# Shaping an antibody against Synechocystis sll1783

The target is the ABM domain of sll1783, an uncharacterized protein from Synechocystis sp. Its largely helical site mixes hydrophobic side chains with charged and polar ones. The binder is an antibody Fv.

Target sequence: IVVAGNIKVKPDKKEEFIALSQTFIEPSRSEPGCISYSFYEDETEDNSFLFFEVWRNRAALDYHFQTPYFHEFVEKSPDLLAKPAEIKI

Starting Fv: VH: EVQLVQSGAEVKKPGSSVKVSCKASGGTFLKSKFSWVRQAPGQGLEWMGAILLFYDYANYAQKFQGRVTITADESTSTAYMELSSLRSEDTAVYYCARFLFGKEPYPYWGQGTLVTVSS VL: NFMLTQPHSVSESPGKTVTISCTRSSGSFEDDGAQWYQQRPGSAPTTVIYEGSKRPSGVPDRFSGSIDSSSNSASLTISGLKTEDEADYYCQSYDRSAGAYVFGGGTKLTVL

Predicted structure:
Amino acid sequence: IVVAGNIKVKPDKKEEFIALSQTFIEPSRSEPGCISYSFYEDETEDNSFLFFEVWRNRAALDYHFQTPYFHEFVEKSPDLLAKPAEIKI
Amino acid sequence: EVQLVQSGAEVKKPGSSVKVSCKASGGTFLKSKFSWVRQAPGQGLEWMGAILLFYDYANYAQKFQGRVTITADESTSTAYMELSSLRSEDTAVYYCARFLFGKEPYPYWGQGTLVTVSS
Amino acid sequence: NFMLTQPHSVSESPGKTVTISCTRSSGSFEDDGAQWYQQRPGSAPTTVIYEGSKRPSGVPDRFSGSIDSSSNSASLTISGLKTEDEADYYCQSYDRSAGAYVFGGGTKLTVL
């Protein structure tokens, strides 16, 4: 299962968003169900990011959504975004 | 201050569908996960599925896969559960439960909606 | 997938202590968590224990929860029983293979 999350952050919140995101990349990659987990910045559009994730199956993705670091991301990230995240699964 | 108010009781015929609503107030709606749990008369609690609002992602118990659809409408702060191909065994009280990220790490419950399926 | 087994009913006198057990048939409560819900007649469930042993705000400290890894069981203990504690109690855990939550069959607590 592929998850692609396109995110645009508020200009004054870019560094805060990067710092938050970095706290859960390695924990996510360490999950047994995680095939890959990547965080990219769009070099052509300021404050624009892509999460590109590959999960073994639906149960692996469901487990990821139960983790404390995922809960923290959902708690904090909406206040940092310039517009709603565009997420495809 | 978090409140969940569910739609009223319904009487349905076998083979029809029901859509139960759960209007939420308090907290940021997008920071929610809504679960749906049912309870047949005199019986225990049964988890049906949930929707994670931030990802617009729903997952369902295997028993209900193909018959249940869980959705949400941010503009009205309302979660929905639709159950199709109703049978008499689907007679139950249907509860919504809201997990609000960044708040208490346990859910807030709606008052329940009785759905009666009879011929 | 797994089953959560609870006694059908338990009873005890006011002021005494009762423990309600919940045994998980496979996997681990320690890995997947344990929640306890109280449901009074005619009411929605409410959380009395989450994450095995933590109490929600407003739940009296006479409610406590524990996990025993050796028997793969969770326990809800209610001390100083009051007549208002008379309710059905459900344990819950997460099924990581199915991505779903599972409830126990429930235990009716009678305070006599």

The site spans helical target residues between R58 and D79, with strand and loop residues such as V3, L81, I87 and I89. Numbering is sequential along each chain, not by an antibody scheme.

Every structure and effect on binding here comes from computational prediction, not measurement. Each trial modifies the best design so far, the incumbent, and its substitutions carry forward only if it takes over that role.

## Trial 1

Heavy-chain K31 in CDR-H1 forms a salt bridge with target D79, hydrogen-bonds to the E75 backbone and touches P78; heavy-chain K33 grazes target Q66. What do heavy-chain K31->F and K33->N do?

Result: The variant is predicted to bind far more weakly. It cannot be placed reliably on the target. Phenylalanine's inability to make lysine's polar bonds is a plausible cause, though neither substitution is isolated.

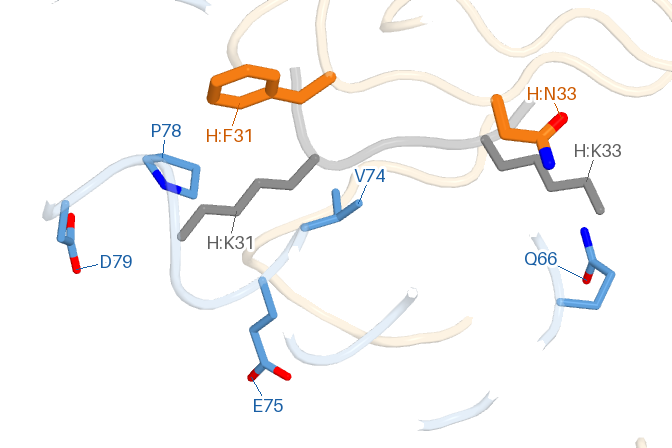
Heavy-chain K31->F and K33->N, with old side chains gray, new ones orange, and target residues including Q66, E75 and D79 blue. Each close-up shows one of several predicted models, with close polar atoms joined by dashes; the text follows the consensus of the predictions, so the two can differ.

## Trial 2

Heavy-chain P107 in CDR-H3 has no stable target contact, while light-chain Y94 in CDR-L3 rests against target Q66. How do heavy-chain P107->L and light-chain Y94->F fare?

Result: Predicted to bind slightly more tightly, this becomes the incumbent. Light-chain F94 meets target Q66 without a hydroxyl, and light-chain R96 gains a backbone hydrogen bond to target Y63. That may offset the bond lost between light-chain Y101 and target Q66.

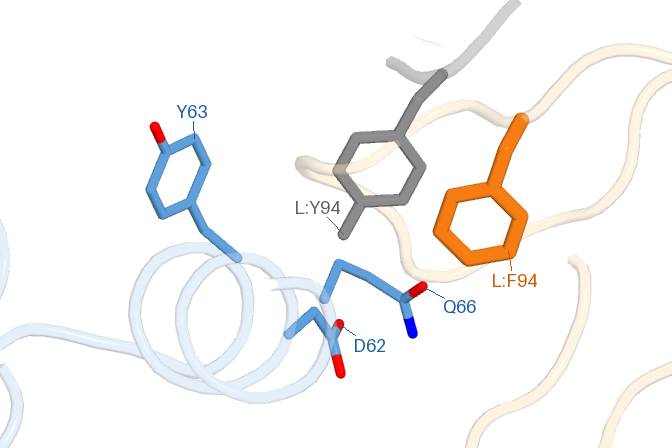
Light-chain Y94->F beside target D62, Y63 and Q66.

## Trial 3

Heavy-chain F101 in CDR-H3 lies against target H71, V74 and E75, heavy-chain L107 lacks lasting contacts, and light-chain F94 touches target Q66. What follows from heavy-chain F101->Y and L107->E with light-chain F94->Y?

Result: This combination is predicted to bind far more weakly. The heavy-chain and light-chain tyrosines hydrogen-bond to the target backbone at F65 and Y63, respectively, but heavy-chain K31 loses its salt bridge and CDR-H2 sheds hydrophobic contacts. Those losses may outweigh the new bonds.

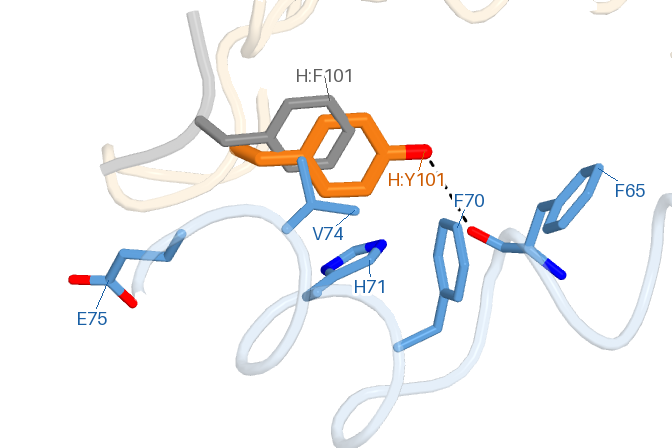
Heavy-chain F101->Y with target F65, F70, H71 and V74.

## Trial 4

Heavy-chain F101 covers target H71, V74 and E75, heavy-chain G102 skims target E75, and light-chain R96 contacts target Y63 and Q66. What happens with heavy-chain F101->W and G102->N plus light-chain R96->I?

Result: The Fv is predicted to bind far more weakly, and no dependable binding arrangement emerges. Enlarging adjacent CDR-H3 residues may crowd the target helix, but the light-chain change could also contribute.

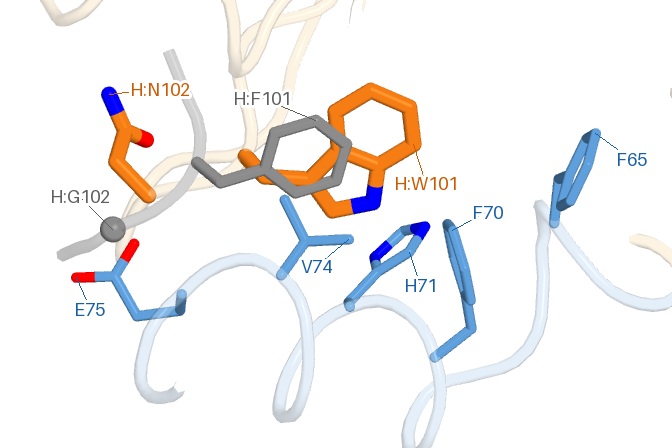
Heavy-chain F101->W and G102->N near target H71, V74 and E75.

## Trial 5

Heavy-chain F54 in CDR-H2 nestles among target F73, V74, P78, L81, A85 and I87; light-chain R96 meets target Y63 and Q66. What comes of heavy-chain F54->L and light-chain R96->Y?

Result: Predicted binding is about the same, so the incumbent stays. Leucine reaches only target F73 and V74, while tyrosine lies against target Y63 and Q66. The hydrophobic patch apparently tolerates a smaller occupant in this pairing.

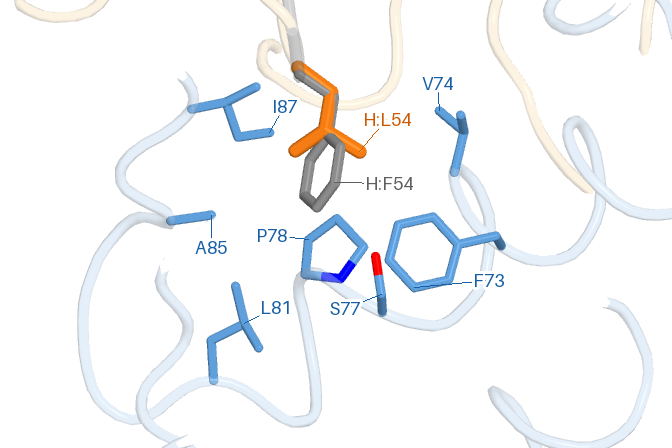
Heavy-chain F54->L among target F73, V74, P78 and I87.

## Trial 6

Heavy-chain F54 fills that patch, heavy-chain N59 brushes target D62, and heavy-chain F101 meets target H71, V74 and E75. How do heavy-chain F54->V, N59->R and F101->H perform?

Result: The design is predicted to bind more weakly. Histidine keeps the same partners, but valine scarcely reaches the patch. Arginine forms a salt bridge with target D62 while approaching the positive R58. Lost hydrophobic contact and charge repulsion are both plausible costs.

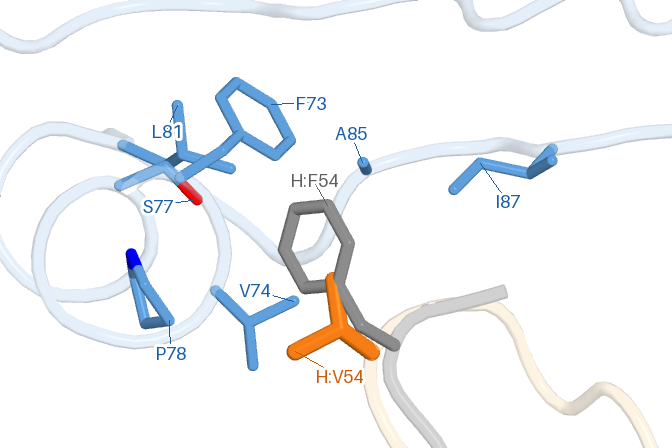
Heavy-chain F54->V with target V74, P78 and I87.

## Trial 7

Neither heavy-chain L53 in CDR-H2 nor light-chain Y101 in CDR-L3 consistently touches the target in the incumbent. What do heavy-chain L53->I and light-chain Y101->F bring?

Result: The variant is predicted to bind more tightly and becomes the incumbent. Neither new residue holds a target contact, and heavy-chain F54 loses touch with target V74, so the contacts do not explain the gain.

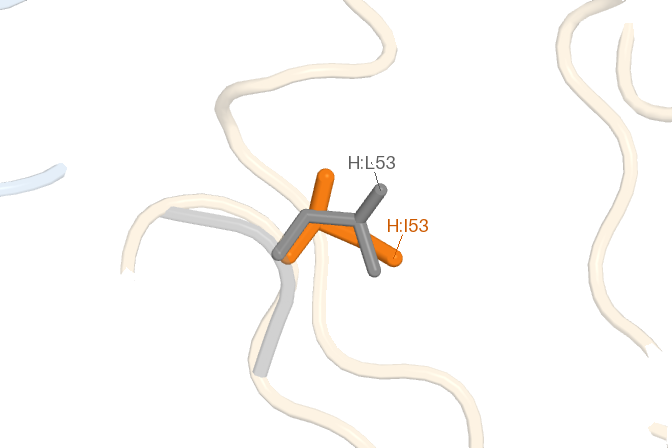
Heavy-chain L53->I, with no target residue close enough to draw.

## Trial 8

Heavy-chain K31 engages target E75, P78 and D79, heavy-chain N59 grazes target D62, and light-chain R96 leans on target Y63. What is the effect of heavy-chain K31->R and N59->Y with light-chain R96->K?

Result: This Fv is predicted to bind far more weakly. Both exchanged basic residues keep their contacts, and tyrosine settles against target D62. Meanwhile, heavy-chain Y57 fits less closely against target D62, as does heavy-chain F101 against target E75. Disturbed neighbours may contribute, but hardly explain so large a drop.

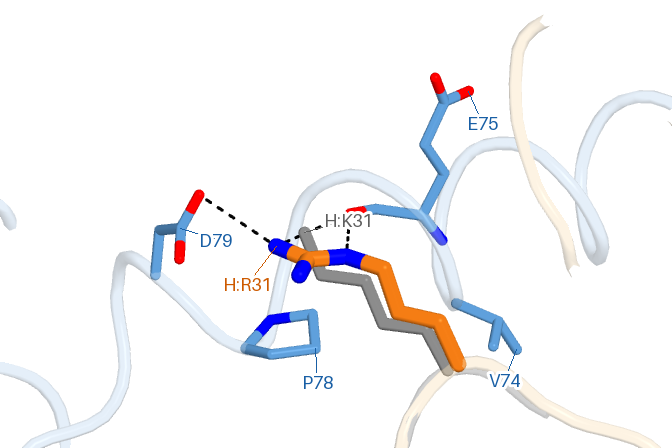
Heavy-chain K31->R beside target E75, P78 and D79.

## Trial 9

Heavy-chain F101 contacts target H71, V74 and E75, and light-chain F94 contacts target Q66. What if heavy-chain F101->Y and light-chain F94->Y add a hydroxyl to each?

Result: Predicted binding is essentially unchanged, and the incumbent stands. Heavy-chain Y101 keeps the same partners, while light-chain Y94 only skims target Q66. This points toward heavy-chain L107->E as the liability in trial 3, although the background differs.

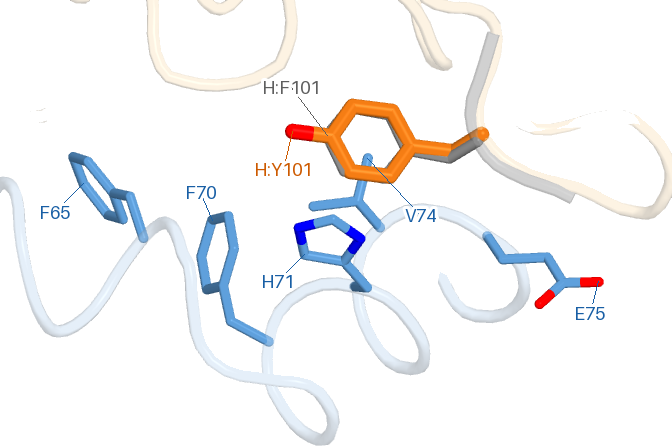
Heavy-chain F101->Y alongside target H71, V74 and E75.

## Trial 10

Heavy-chain E104 has no persistent target partner, light-chain F94 meets target Q66, and light-chain G99 brushes target D62. How does heavy-chain E104->K fare with light-chain F94->Y and G99->A?

Result: The variant is predicted to bind more weakly. Tyrosine hydrogen-bonds to target Q66 and alanine touches target D62. Heavy-chain L30 loses contact with target P78, but that also happens in trial 9, leaving the cause unclear.

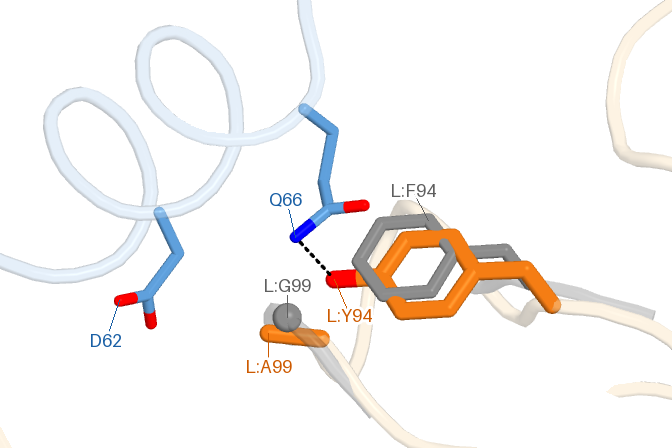
Light-chain F94->Y and G99->A with target D62 and Q66.

## Trial 11

Heavy-chain G102 grazes target E75, light-chain G33 in CDR-L1 lacks stable contacts, and light-chain F94 touches target Q66. What follows from heavy-chain G102->L with light-chain G33->P and F94->Y?

Result: The combination is predicted to bind far more weakly. Leucine reaches target H71, E72 and E75, tyrosine bonds to the target D62 backbone, and heavy-chain F101 loses target E75. Leucine's bulk or proline's rigidity may distort the loops.

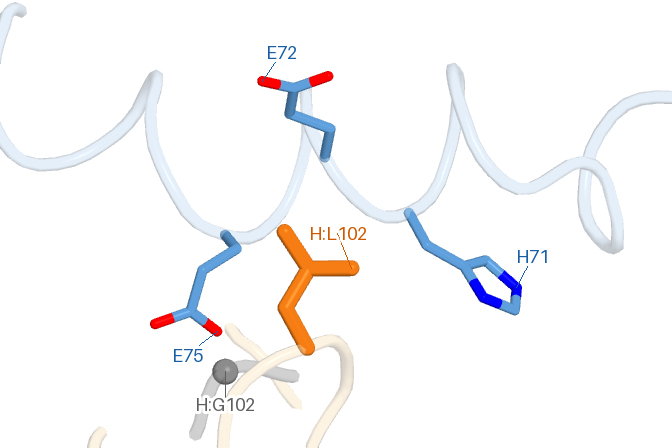
Heavy-chain G102->L near target H71, E72 and E75.

## Trial 12

Heavy-chain L30 rests on target P78, heavy-chain G102 skims target E75, and heavy-chain P105 has no regular partner. What do heavy-chain L30->I, G102->T and P105->K do?

Result: The design is predicted to bind slightly more tightly and takes over as incumbent. Isoleucine and threonine preserve the earlier contacts, while lysine just reaches target H71 and E75. Attraction to that glutamate may help.

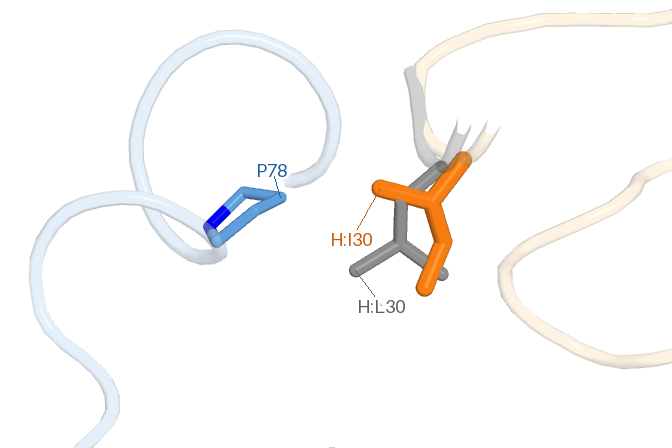
Heavy-chain L30->I beside target P78.

## Trial 13

Heavy-chain Y57 in CDR-H2 hydrogen-bonds to target R58 and D62 and lies against L61, F65 and I89; heavy-chain N59 touches target D62. What happens with heavy-chain Y57->E and N59->Y?

Result: This variant is predicted to bind far more weakly. Glutamate forms a salt bridge with target R58 and keeps I89, but loses L61, D62 and F65. The new tyrosine makes only glancing contacts. A charge pair probably cannot replace the ring, although heavy-chain N59->Y, shared with trial 8, is also suspect.

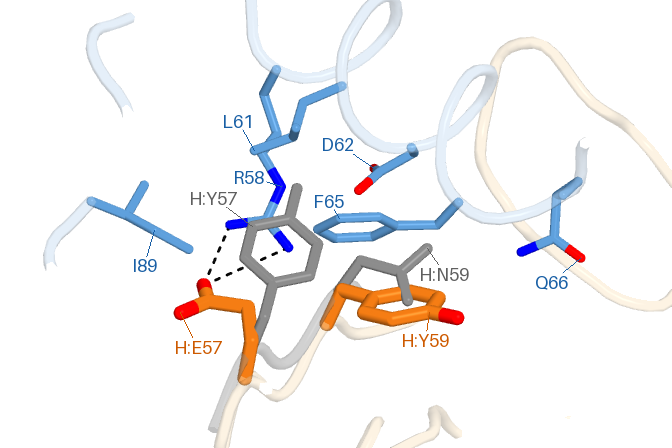
Heavy-chain Y57->E and N59->Y with target R58, D62, F65 and I89.

## Trial 14

Heavy-chain F54 contacts target F73, P78, L81, A85 and I87, heavy-chain D56 lacks lasting contacts, and light-chain F94 meets target Q66. How do heavy-chain F54->L and D56->G fare with light-chain F94->Y?

Result: The Fv is predicted to bind about as tightly as the incumbent, which remains. Leucine touches only target V74, and tyrosine keeps target Q66. Leucine again seems tolerable, unless its companions mask a cost.

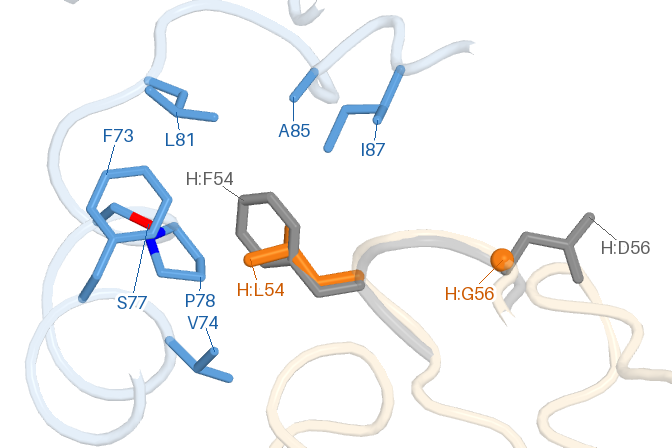
Heavy-chain F54->L and D56->G near target F73, V74, P78 and I87.

## Trial 15

Light-chain A98 brushes target D62, while heavy-chain Y106 and light-chain A100 have no stable partners. What comes of heavy-chain Y106->R with light-chain A98->T and A100->S?

Result: Predicted to bind more tightly, this is the new incumbent. Only threonine reaches the target, lightly, at A59 and D62. Elsewhere, heavy-chain N59 gains a hydrogen bond to target D62, and light-chain F94 and F101 gain contacts with target Y63 and Q66, respectively. The benefit may be indirect, through loop positioning.

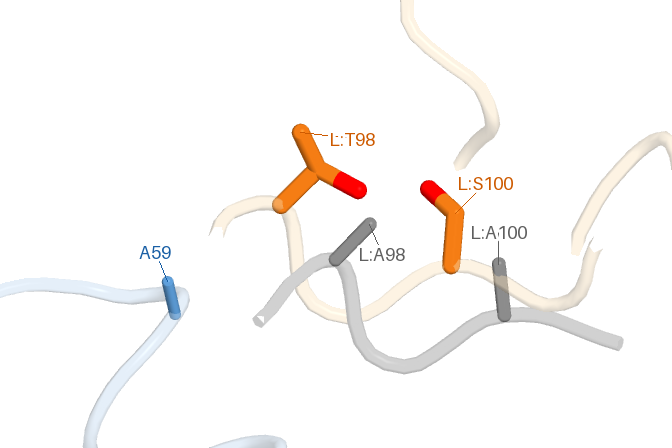
Light-chain A98->T and A100->S with target A59.

## Trial 16

Heavy-chain K31 bonds to target E75 and D79, and the backbone of heavy-chain K103 hydrogen-bonds to target E75. What is the effect of heavy-chain K31->F and K103->H?

Result: The design is predicted to bind far more weakly, and its placement is uncertain. As in trial 1, removing lysines near this acidic stretch probably hurts, though heavy-chain K31->F again has a companion.

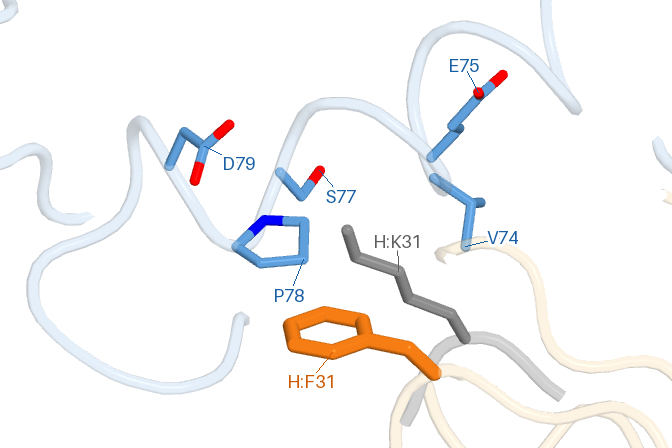
Heavy-chain K31->F near target E75, P78 and D79.

## Trial 17

Light-chain R96 lies along target Y63, and light-chain S97 grazes target A59. What do light-chain R96->K and S97->W change?

Result: Predicted binding holds about level, leaving the incumbent in place. Both residues keep their partners, suggesting a tolerant edge of the interface. Suspicion for trial 8 therefore shifts toward its heavy-chain substitutions.

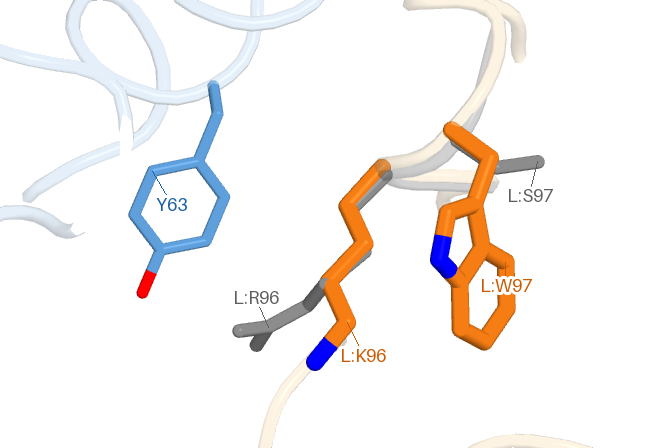
Light-chain R96->K and S97->W beside target Y63.

## Trial 18

Heavy-chain F54 occupies the hydrophobic patch, light-chain F94 meets target D62, Y63 and Q66, and light-chain F101 touches target Q66. How does heavy-chain F54->L perform with light-chain F94->Y and F101->Y?

Result: The variant is predicted to bind more weakly. Leucine contacts only target F73 and V74. Light-chain Y94 and Y101 hydrogen-bond to the target D62 backbone and Q66, respectively, while heavy-chain N59 loses its bond. Since trial 14 tolerates the other two substitutions, light-chain F101->Y is the likeliest cause.

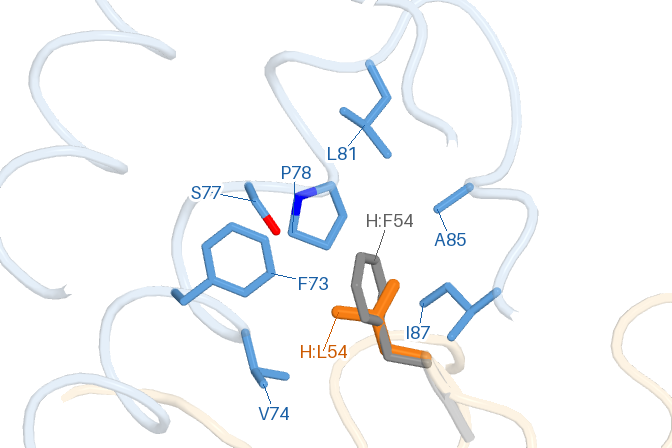
Heavy-chain F54->L with target F73, V74, L81 and I87.

## The best design

The trial 15 design is best overall and is predicted to bind far more tightly than the start. It carries heavy-chain L30->I, L53->I, G102->T, P105->K, Y106->R and P107->L, with light-chain Y94->F, A98->T, A100->S and Y101->F.

Final Fv: VH: EVQLVQSGAEVKKPGSSVKVSCKASGGTFIKSKFSWVRQAPGQGLEWMGAILIFYDYANYAQKFQGRVTITADESTSTAYMELSSLRSEDTAVYYCARFLFTKEKRLYWGQGTLVTVSS VL: NFMLTQPHSVSESPGKTVTISCTRSSGSFEDDGAQWYQQRPGSAPTTVIYEGSKRPSGVPDRFSGSIDSSSNSASLTISGLKTEDEADYYCQSFDRSTGSFVFGGGTKLTVL

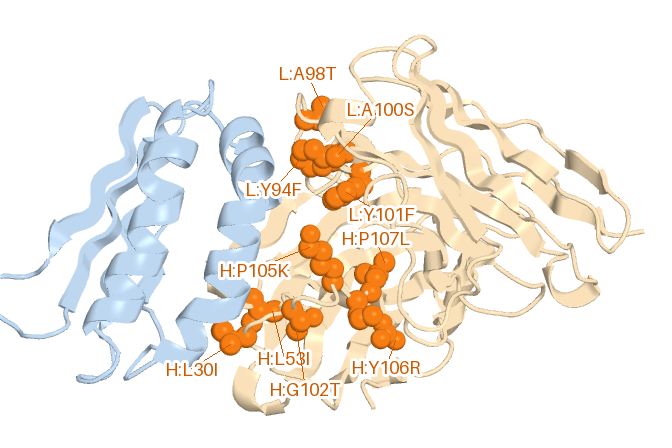
The whole final complex, with the target pale blue, the binder pale orange and side chains that differ from the start as orange spheres.

## What this target wants

The predictions favor a hydrophobic, aromatic CDR-H2. Heavy-chain L52 and Y55 cover target F65 and F70, while heavy-chain Y57 combines ring contacts with hydrogen bonds to target R58 and D62. Heavy-chain position 54 suits a large hydrophobe, with phenylalanine reaching furthest and leucine sometimes tolerated.

They also favor lysine at heavy-chain 31 facing target E75 and D79, and aromatic rings at heavy-chain 99 and 101 against target H71. Phenylalanines at light-chain 94 and 101 suit the surface around target Q66, where added hydroxyls bring no evident predicted benefit.

The modelled gains come from grouped substitutions around this core. Combinations to avoid are those replacing heavy-chain K31 or Y57, shrinking heavy-chain F54 to valine, putting bulky residues at heavy-chain 59 or 102, or placing glutamate at heavy-chain 107, although none of these changes is tested alone.